Mutating an antibody Fv against a Bacillus 3-oxoacyl-ACP synthase

The target is 3-oxoacyl-ACP synthase from the Bacillus cereus group, possibly just one domain of it. Its site combines a helical surface with neighbouring strands and loops.

Target sequence: MGINELIEEQTKIKRPILTPEEQEIIEKKIIDSYTSESEILLTYFEDGRLLTCYMTVVNMNSLKRSITCTDPYHNKIKINFKDIIHIQ

Starting antibody Fv: VH: QVQLVESGGGVVQPGRSLRLSCAASGFSSGDIQMHWVRQAPGKGLEWVAVIFLLSGTKSYIESVKGRFTISRDNSKNTLYLQMNSLRVEDTAVYYCALLGVPRRGLTDNWGQGTLVTVSS VL: DVVMTQSPLSLAVTLGQPASISCRSTQSLVDSNGNTELNWFQQRPGQSPRRLIYKASNRDSGVPDRFSGSESGTDFTLKISRVEAEDVGLYYCMQSLKTPYTFGQGTKVEIK

Numbering is sequential along each chain rather than by an antibody scheme. Binder residues are marked heavy or light, and all others belong to the target. The structures and binding effects are model predictions, so experiments might show something different.

1. Problem: Heavy L53, in CDR-H2, rests against target S62. Is the heavy L53A variant a poorer binder than the starting design? Solution: Yes, it is predicted to be poorer, so the start remains the working design. Alanine gains a backbone hydrogen bond to E27 but seems too short to reach S62.

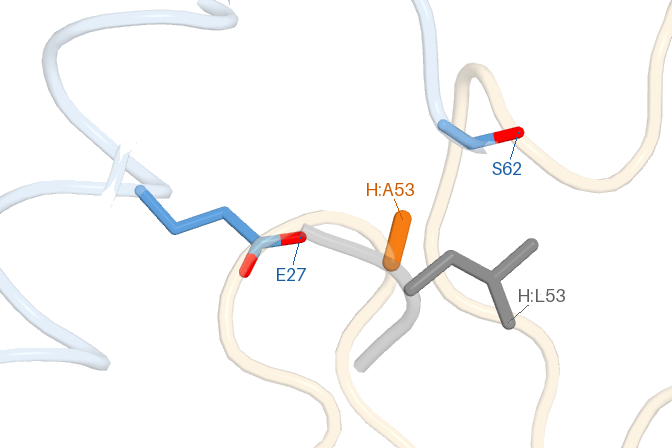
Heavy L53A, with the old side chain in gray, the new one in orange, and target E27 and S62 in blue. Throughout, dashed lines are the polar contacts of just the one model drawn; the text counts only contacts that most of the models share.

2. Problem: Heavy S55 touches F81 and hydrogen-bonds to E27 through both backbone and side chain. Does heavy S55V improve binding over the working design? Solution: No, predicted binding declines. Valine meets Q23 and F81 and keeps the backbone bond, but its branched bulk and missing hydroxyl probably suit this spot less well.

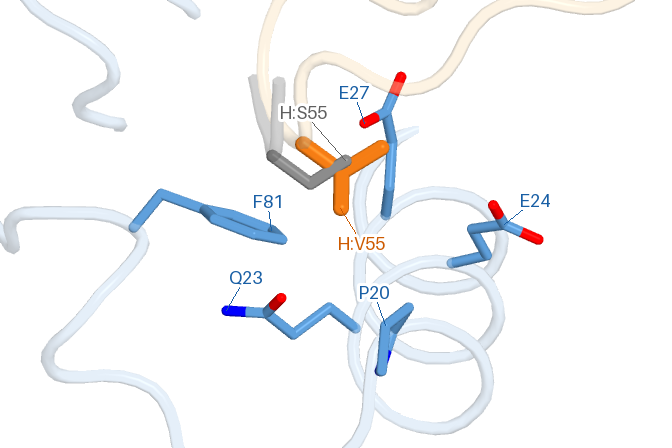
Heavy S55V with target Q23, E27 and F81.

3. Problem: The backbone of light S96, in CDR-L3, hydrogen-bonds to K28. True or false: light S96T weakens binding. Solution: False; computed binding barely shifts, and serine stays. Threonine only grazes K28, while heavy R104 gains a salt bridge to E37, perhaps offsetting the loss.

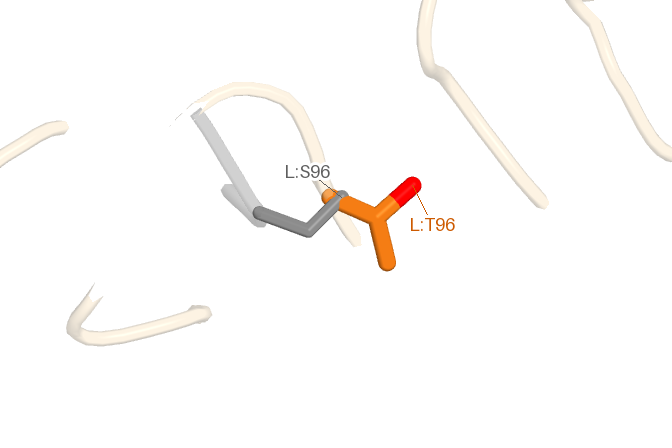
Light S96T, with no target residue near enough to draw.

4. Problem: Heavy L53 lies against S62. What happens to binding with heavy L53Y? Solution: It is predicted to deteriorate. Tyrosine still touches S62 and adds a backbone bond to E27, while heavy N74 gains a bond to S62. These contacts do not explain the decline.

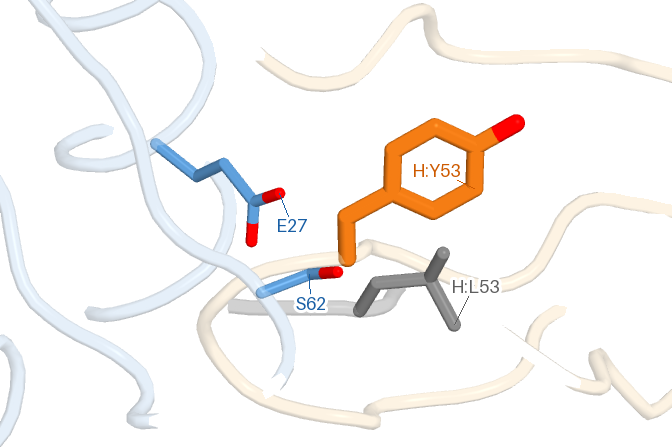
Heavy L53Y beside target E27 and S62.

5. Problem: Light S32, in CDR-L1, just brushes K29. Is the light S32T variant a poorer binder? Solution: No, it is modelled as equivalent, and the mutation is not kept. Threonine makes the same faint contact, so its extra methyl group seems to add little.

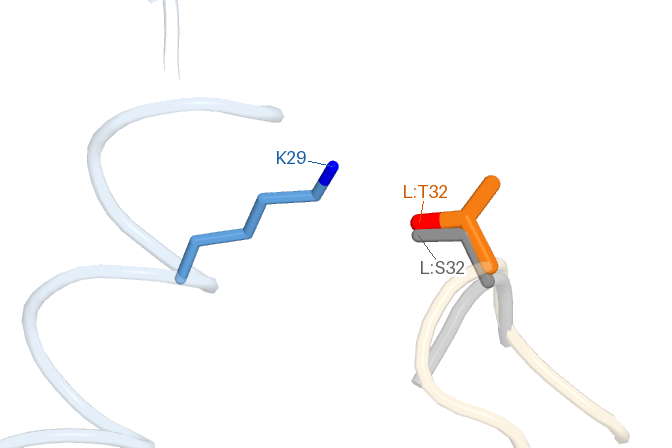
Light S32T near target K29.

6. Problem: Heavy G30, in CDR-H1, scarcely reaches M60. Does heavy G30A improve binding? Solution: No, predicted binding is on a par, and glycine stays. Alanine also only skims M60, probably burying too little surface to matter.

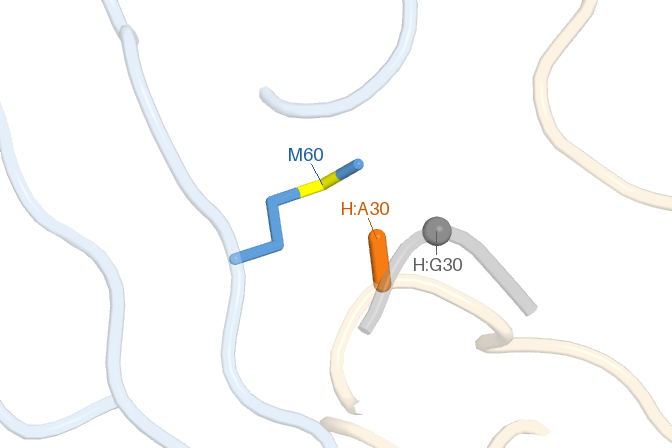
Heavy G30A near target M60.

7. Problem: Heavy R104, in CDR-H3, has no lasting target contact, and light N33 hydrogen-bonds to D32. True or false: heavy R104K together with light N33T weakens binding. Solution: False, predicted binding strengthens, and both mutations enter the working design. The lysine brushes T35, while the threonine settles against K29 and Q88. Elsewhere, heavy S55 loses its side-chain bond to E27, but light D31 no longer sits near the like charge of target D32. New packing and less repulsion may explain the gain, though neither mutation can be credited alone.

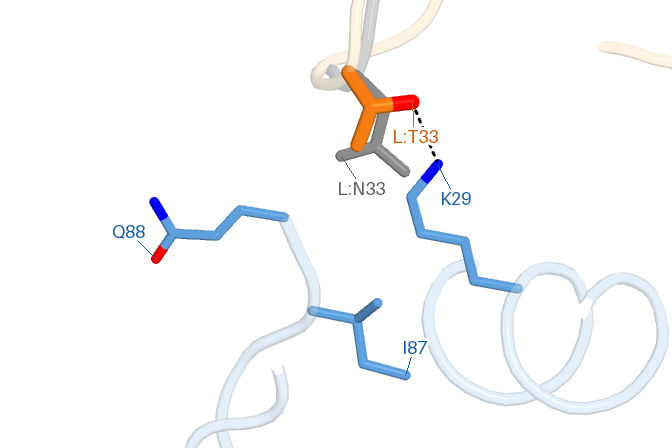
Light N33T with target K29, I87 and Q88, the old binder laid onto the new pose.

8. Problem: Heavy G56 makes only glancing contact with R65. What happens with heavy G56Q? Solution: Binding is expected to improve, and the mutation is carried forward. Glutamine lies along R65 and hydrogen-bonds to the S62 backbone, while heavy T57 gains a bond to E24. A long polar side chain plausibly reaches surface that glycine cannot.

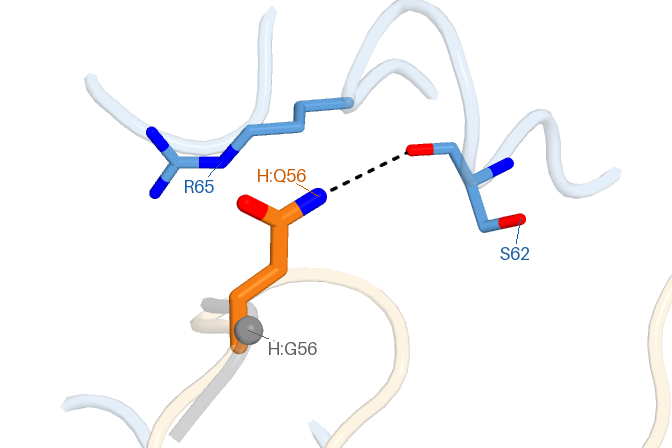
Heavy G56Q with target S62 and R65.

9. Problem: Heavy L54 nestles among E27, I30, M60, R65 and F81, with backbone hydrogen bonds to E27 and R65. Is the heavy L54S variant a poorer binder? Solution: Yes, it is predicted to be far poorer. The variant cannot be placed reliably on the target, so its contacts are unknown. Small, polar serine presumably cannot fill this largely hydrophobic pocket.

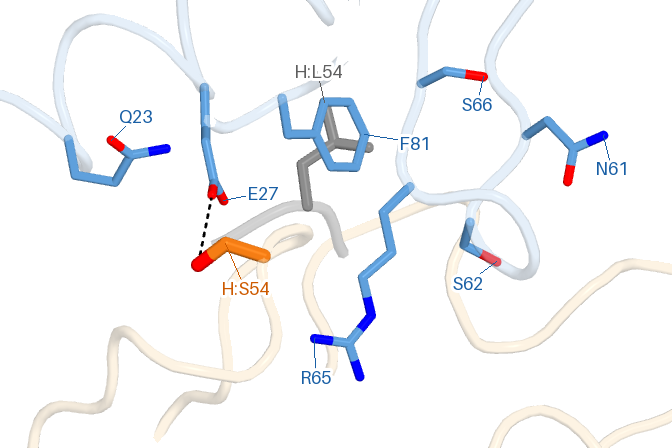
Heavy L54S with target residues including E27, R65 and F81.

10. Problem: Heavy K104 lightly touches T35. Does heavy K104Q improve binding? Solution: No, computed binding declines. Glutamine finds no stable partner, and although new hydrogen bonds appear elsewhere, those from heavy Q56 to S62 and light S32 to I87 vanish. Losing a positive charge near target E37 may contribute.

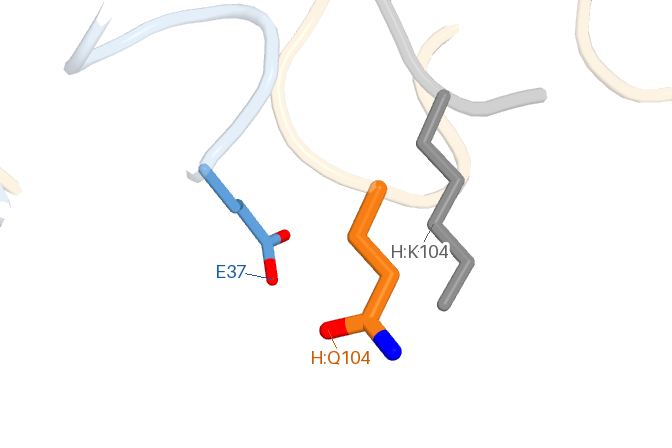
Heavy K104Q near target E37.

11. Problem: Heavy L54 fills the pocket lined by E27, I30, M60, R65 and F81. True or false: heavy L54V weakens binding. Solution: True, predicted binding becomes much weaker. Valine keeps both backbone bonds and touches Q23, E27 and F81, but loses the packing against I30, M60 and R65. Heavy S55 and heavy Q56 also lose bonds. Hydrophobicity without leucine's reach appears insufficient.

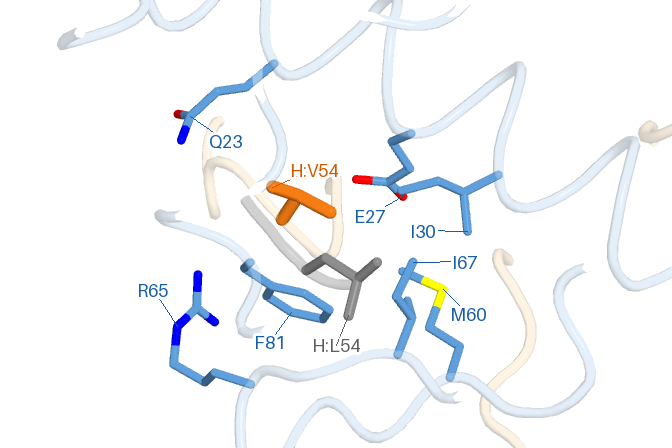
Heavy L54V with target E27, I30, M60, R65 and F81.

12. Problem: Heavy D31 touches S62 and hydrogen-bonds to its backbone and side chain. What happens with heavy D31Y? Solution: Modelled binding improves, and the working design takes the mutation. Tyrosine spreads across I31, Y34, M60 and S62 and hydrogen-bonds to E27. Covering this mostly nonpolar patch with a ring, while offering the acid a hydroxyl, probably outweighs the lost bonds to S62, including that of heavy Q56.

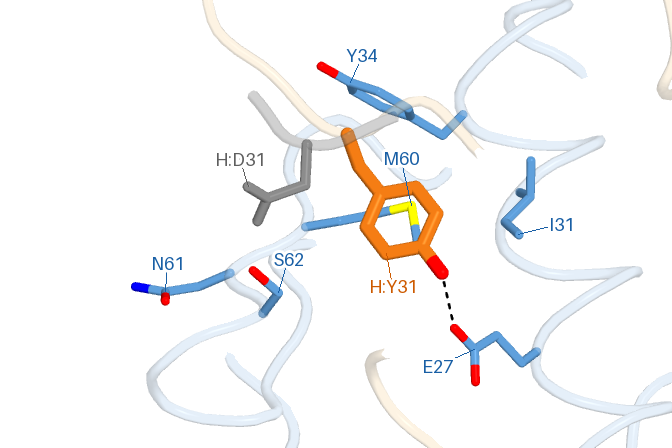
Heavy D31Y with target E27, I31, Y34, M60 and S62.

13. Problem: Heavy L53 touches S62 and makes a backbone bond to E27, while heavy R103 leans on T35. Is a variant with both heavy L53Y and heavy R103K a poorer binder? Solution: Yes, far poorer in the prediction. Both new residues keep those contacts, but the binder shifts and heavy Y31 loses its hold on E27 and I31. Step 4 suggests the new tyrosine contributes, though the lysine's share is unknown.

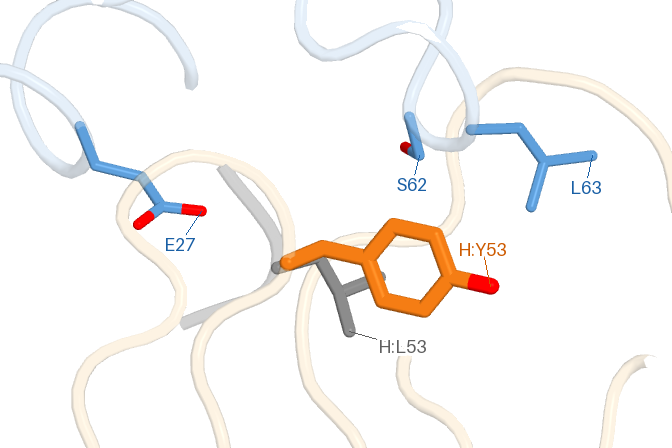
Heavy L53Y with target E27, S62 and L63.

14. Problem: Heavy T57 hydrogen-bonds to E24. Does heavy T57R improve binding? Solution: No, predicted binding declines. Arginine lies against P20 and E24 without forming a salt bridge, and the bonds from heavy S55 to Q23 and heavy Q56 to R65 disappear. It may be too long to pair with so close an acid.

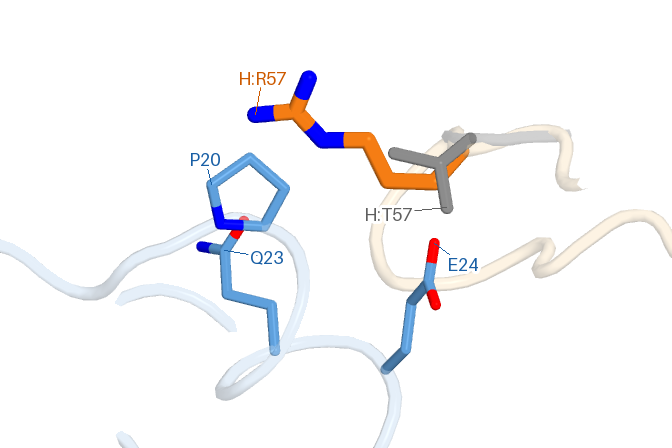
Heavy T57R with target P20, Q23 and E24.

15. Problem: Heavy S55 now touches Q23 and F81 and hydrogen-bonds to E27 and the Q23 backbone. True or false: heavy S55L weakens binding. Solution: True, computed binding is weaker. Leucine contacts Q23, E24 and F81, but of the hydrogen bonds only its backbone link to E27 survives. Added bulk apparently cannot replace serine's close polar fit.

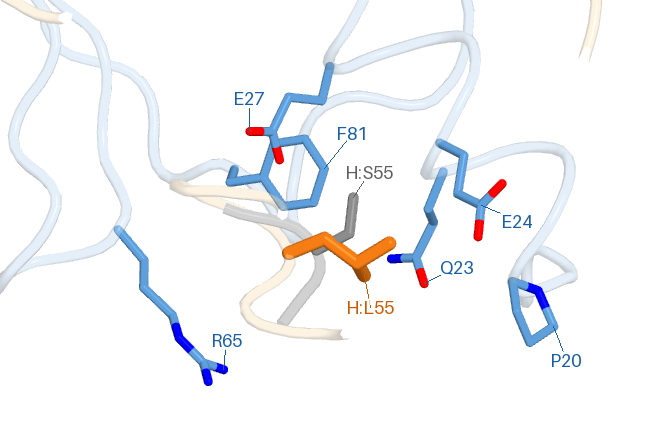
Heavy S55L with target Q23, E24, E27 and F81.

16. Problem: Heavy S55 bonds to Q23 and E27 beside F81. What happens with heavy S55T, which retains a hydroxyl? Solution: Binding is predicted to deteriorate sharply. Threonine keeps the E27 bonds but loses the one to Q23, the binder moves, and heavy Y31 loses E27, I31 and Y34. Even one extra methyl group may crowd this position.

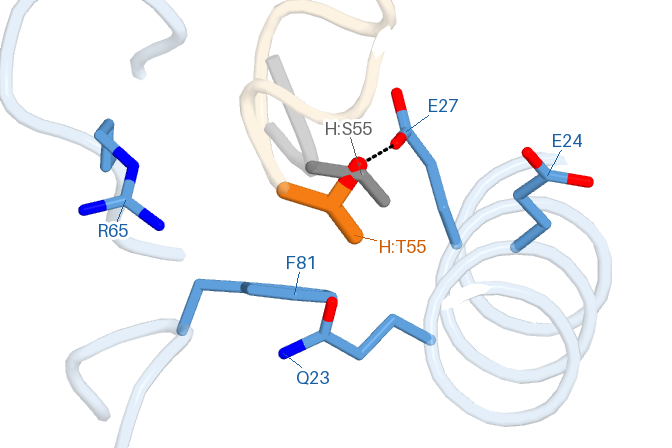
Heavy S55T with target Q23, E27 and F81.

17. Problem: Heavy F52 lies over E24 and E27. Is the heavy F52D variant a poorer binder? Solution: Yes, it is modelled as far poorer. Aspartate gives up the ring's packing and places a negative charge beside E27. Both effects probably drive the accompanying shift of the binder, which strips heavy Y31 of its contacts with E27, I31 and Y34.

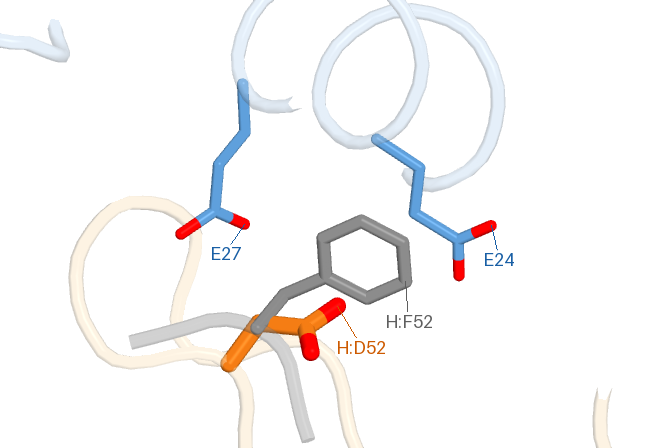
Heavy F52D with target E24 and E27.

The best design is the working design from step 12, carrying heavy D31Y, heavy G56Q, heavy R104K and light N33T. It is predicted to bind far better than the start, and its interface is modelled with confidence.

Final sequence: VH: QVQLVESGGGVVQPGRSLRLSCAASGFSSGYIQMHWVRQAPGKGLEWVAVIFLLSQTKSYIESVKGRFTISRDNSKNTLYLQMNSLRVEDTAVYYCALLGVPRKGLTDNWGQGTLVTVSS VL: DVVMTQSPLSLAVTLGQPASISCRSTQSLVDSTGNTELNWFQQRPGQSPRRLIYKASNRDSGVPDRFSGSESGTDFTLKISRVEAEDVGLYYCMQSLKTPYTFGQGTKVEIK

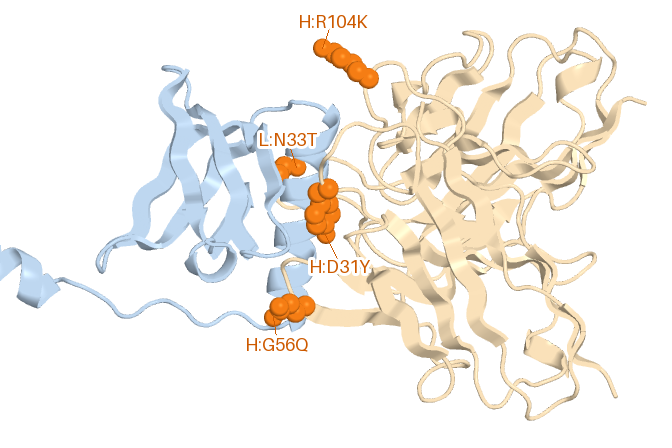
The whole final complex, with the target pale blue, the binder pale orange and side chains that differ from the start as orange spheres.

The predictions favor an interface carried by heavy CDR-H2 and heavy Y31, gathered around target E27 and the hydrophobic surface beside it. They prefer a ring at heavy 52, leucine at heavy 53 and especially heavy 54, and small, unbranched serine at heavy 55. Glutamine at heavy 56 reaches R65, threonine at heavy 57 bonds to E24, and tyrosine at heavy 31 combines broad packing with a bond to E27. Further out, lysine at heavy 104 forms a salt bridge with target E37 in the final model, and threonine at light 33 meets K29, I87 and Q88, though their gain is seen only as a pair.

The predictions argue against shortening heavy L54, enlarging heavy S55, placing an acid at heavy 52 or arginine at heavy 57, and neutralizing heavy K104. At heavy 54 and heavy 55, they favor an exact fit over merely similar chemistry.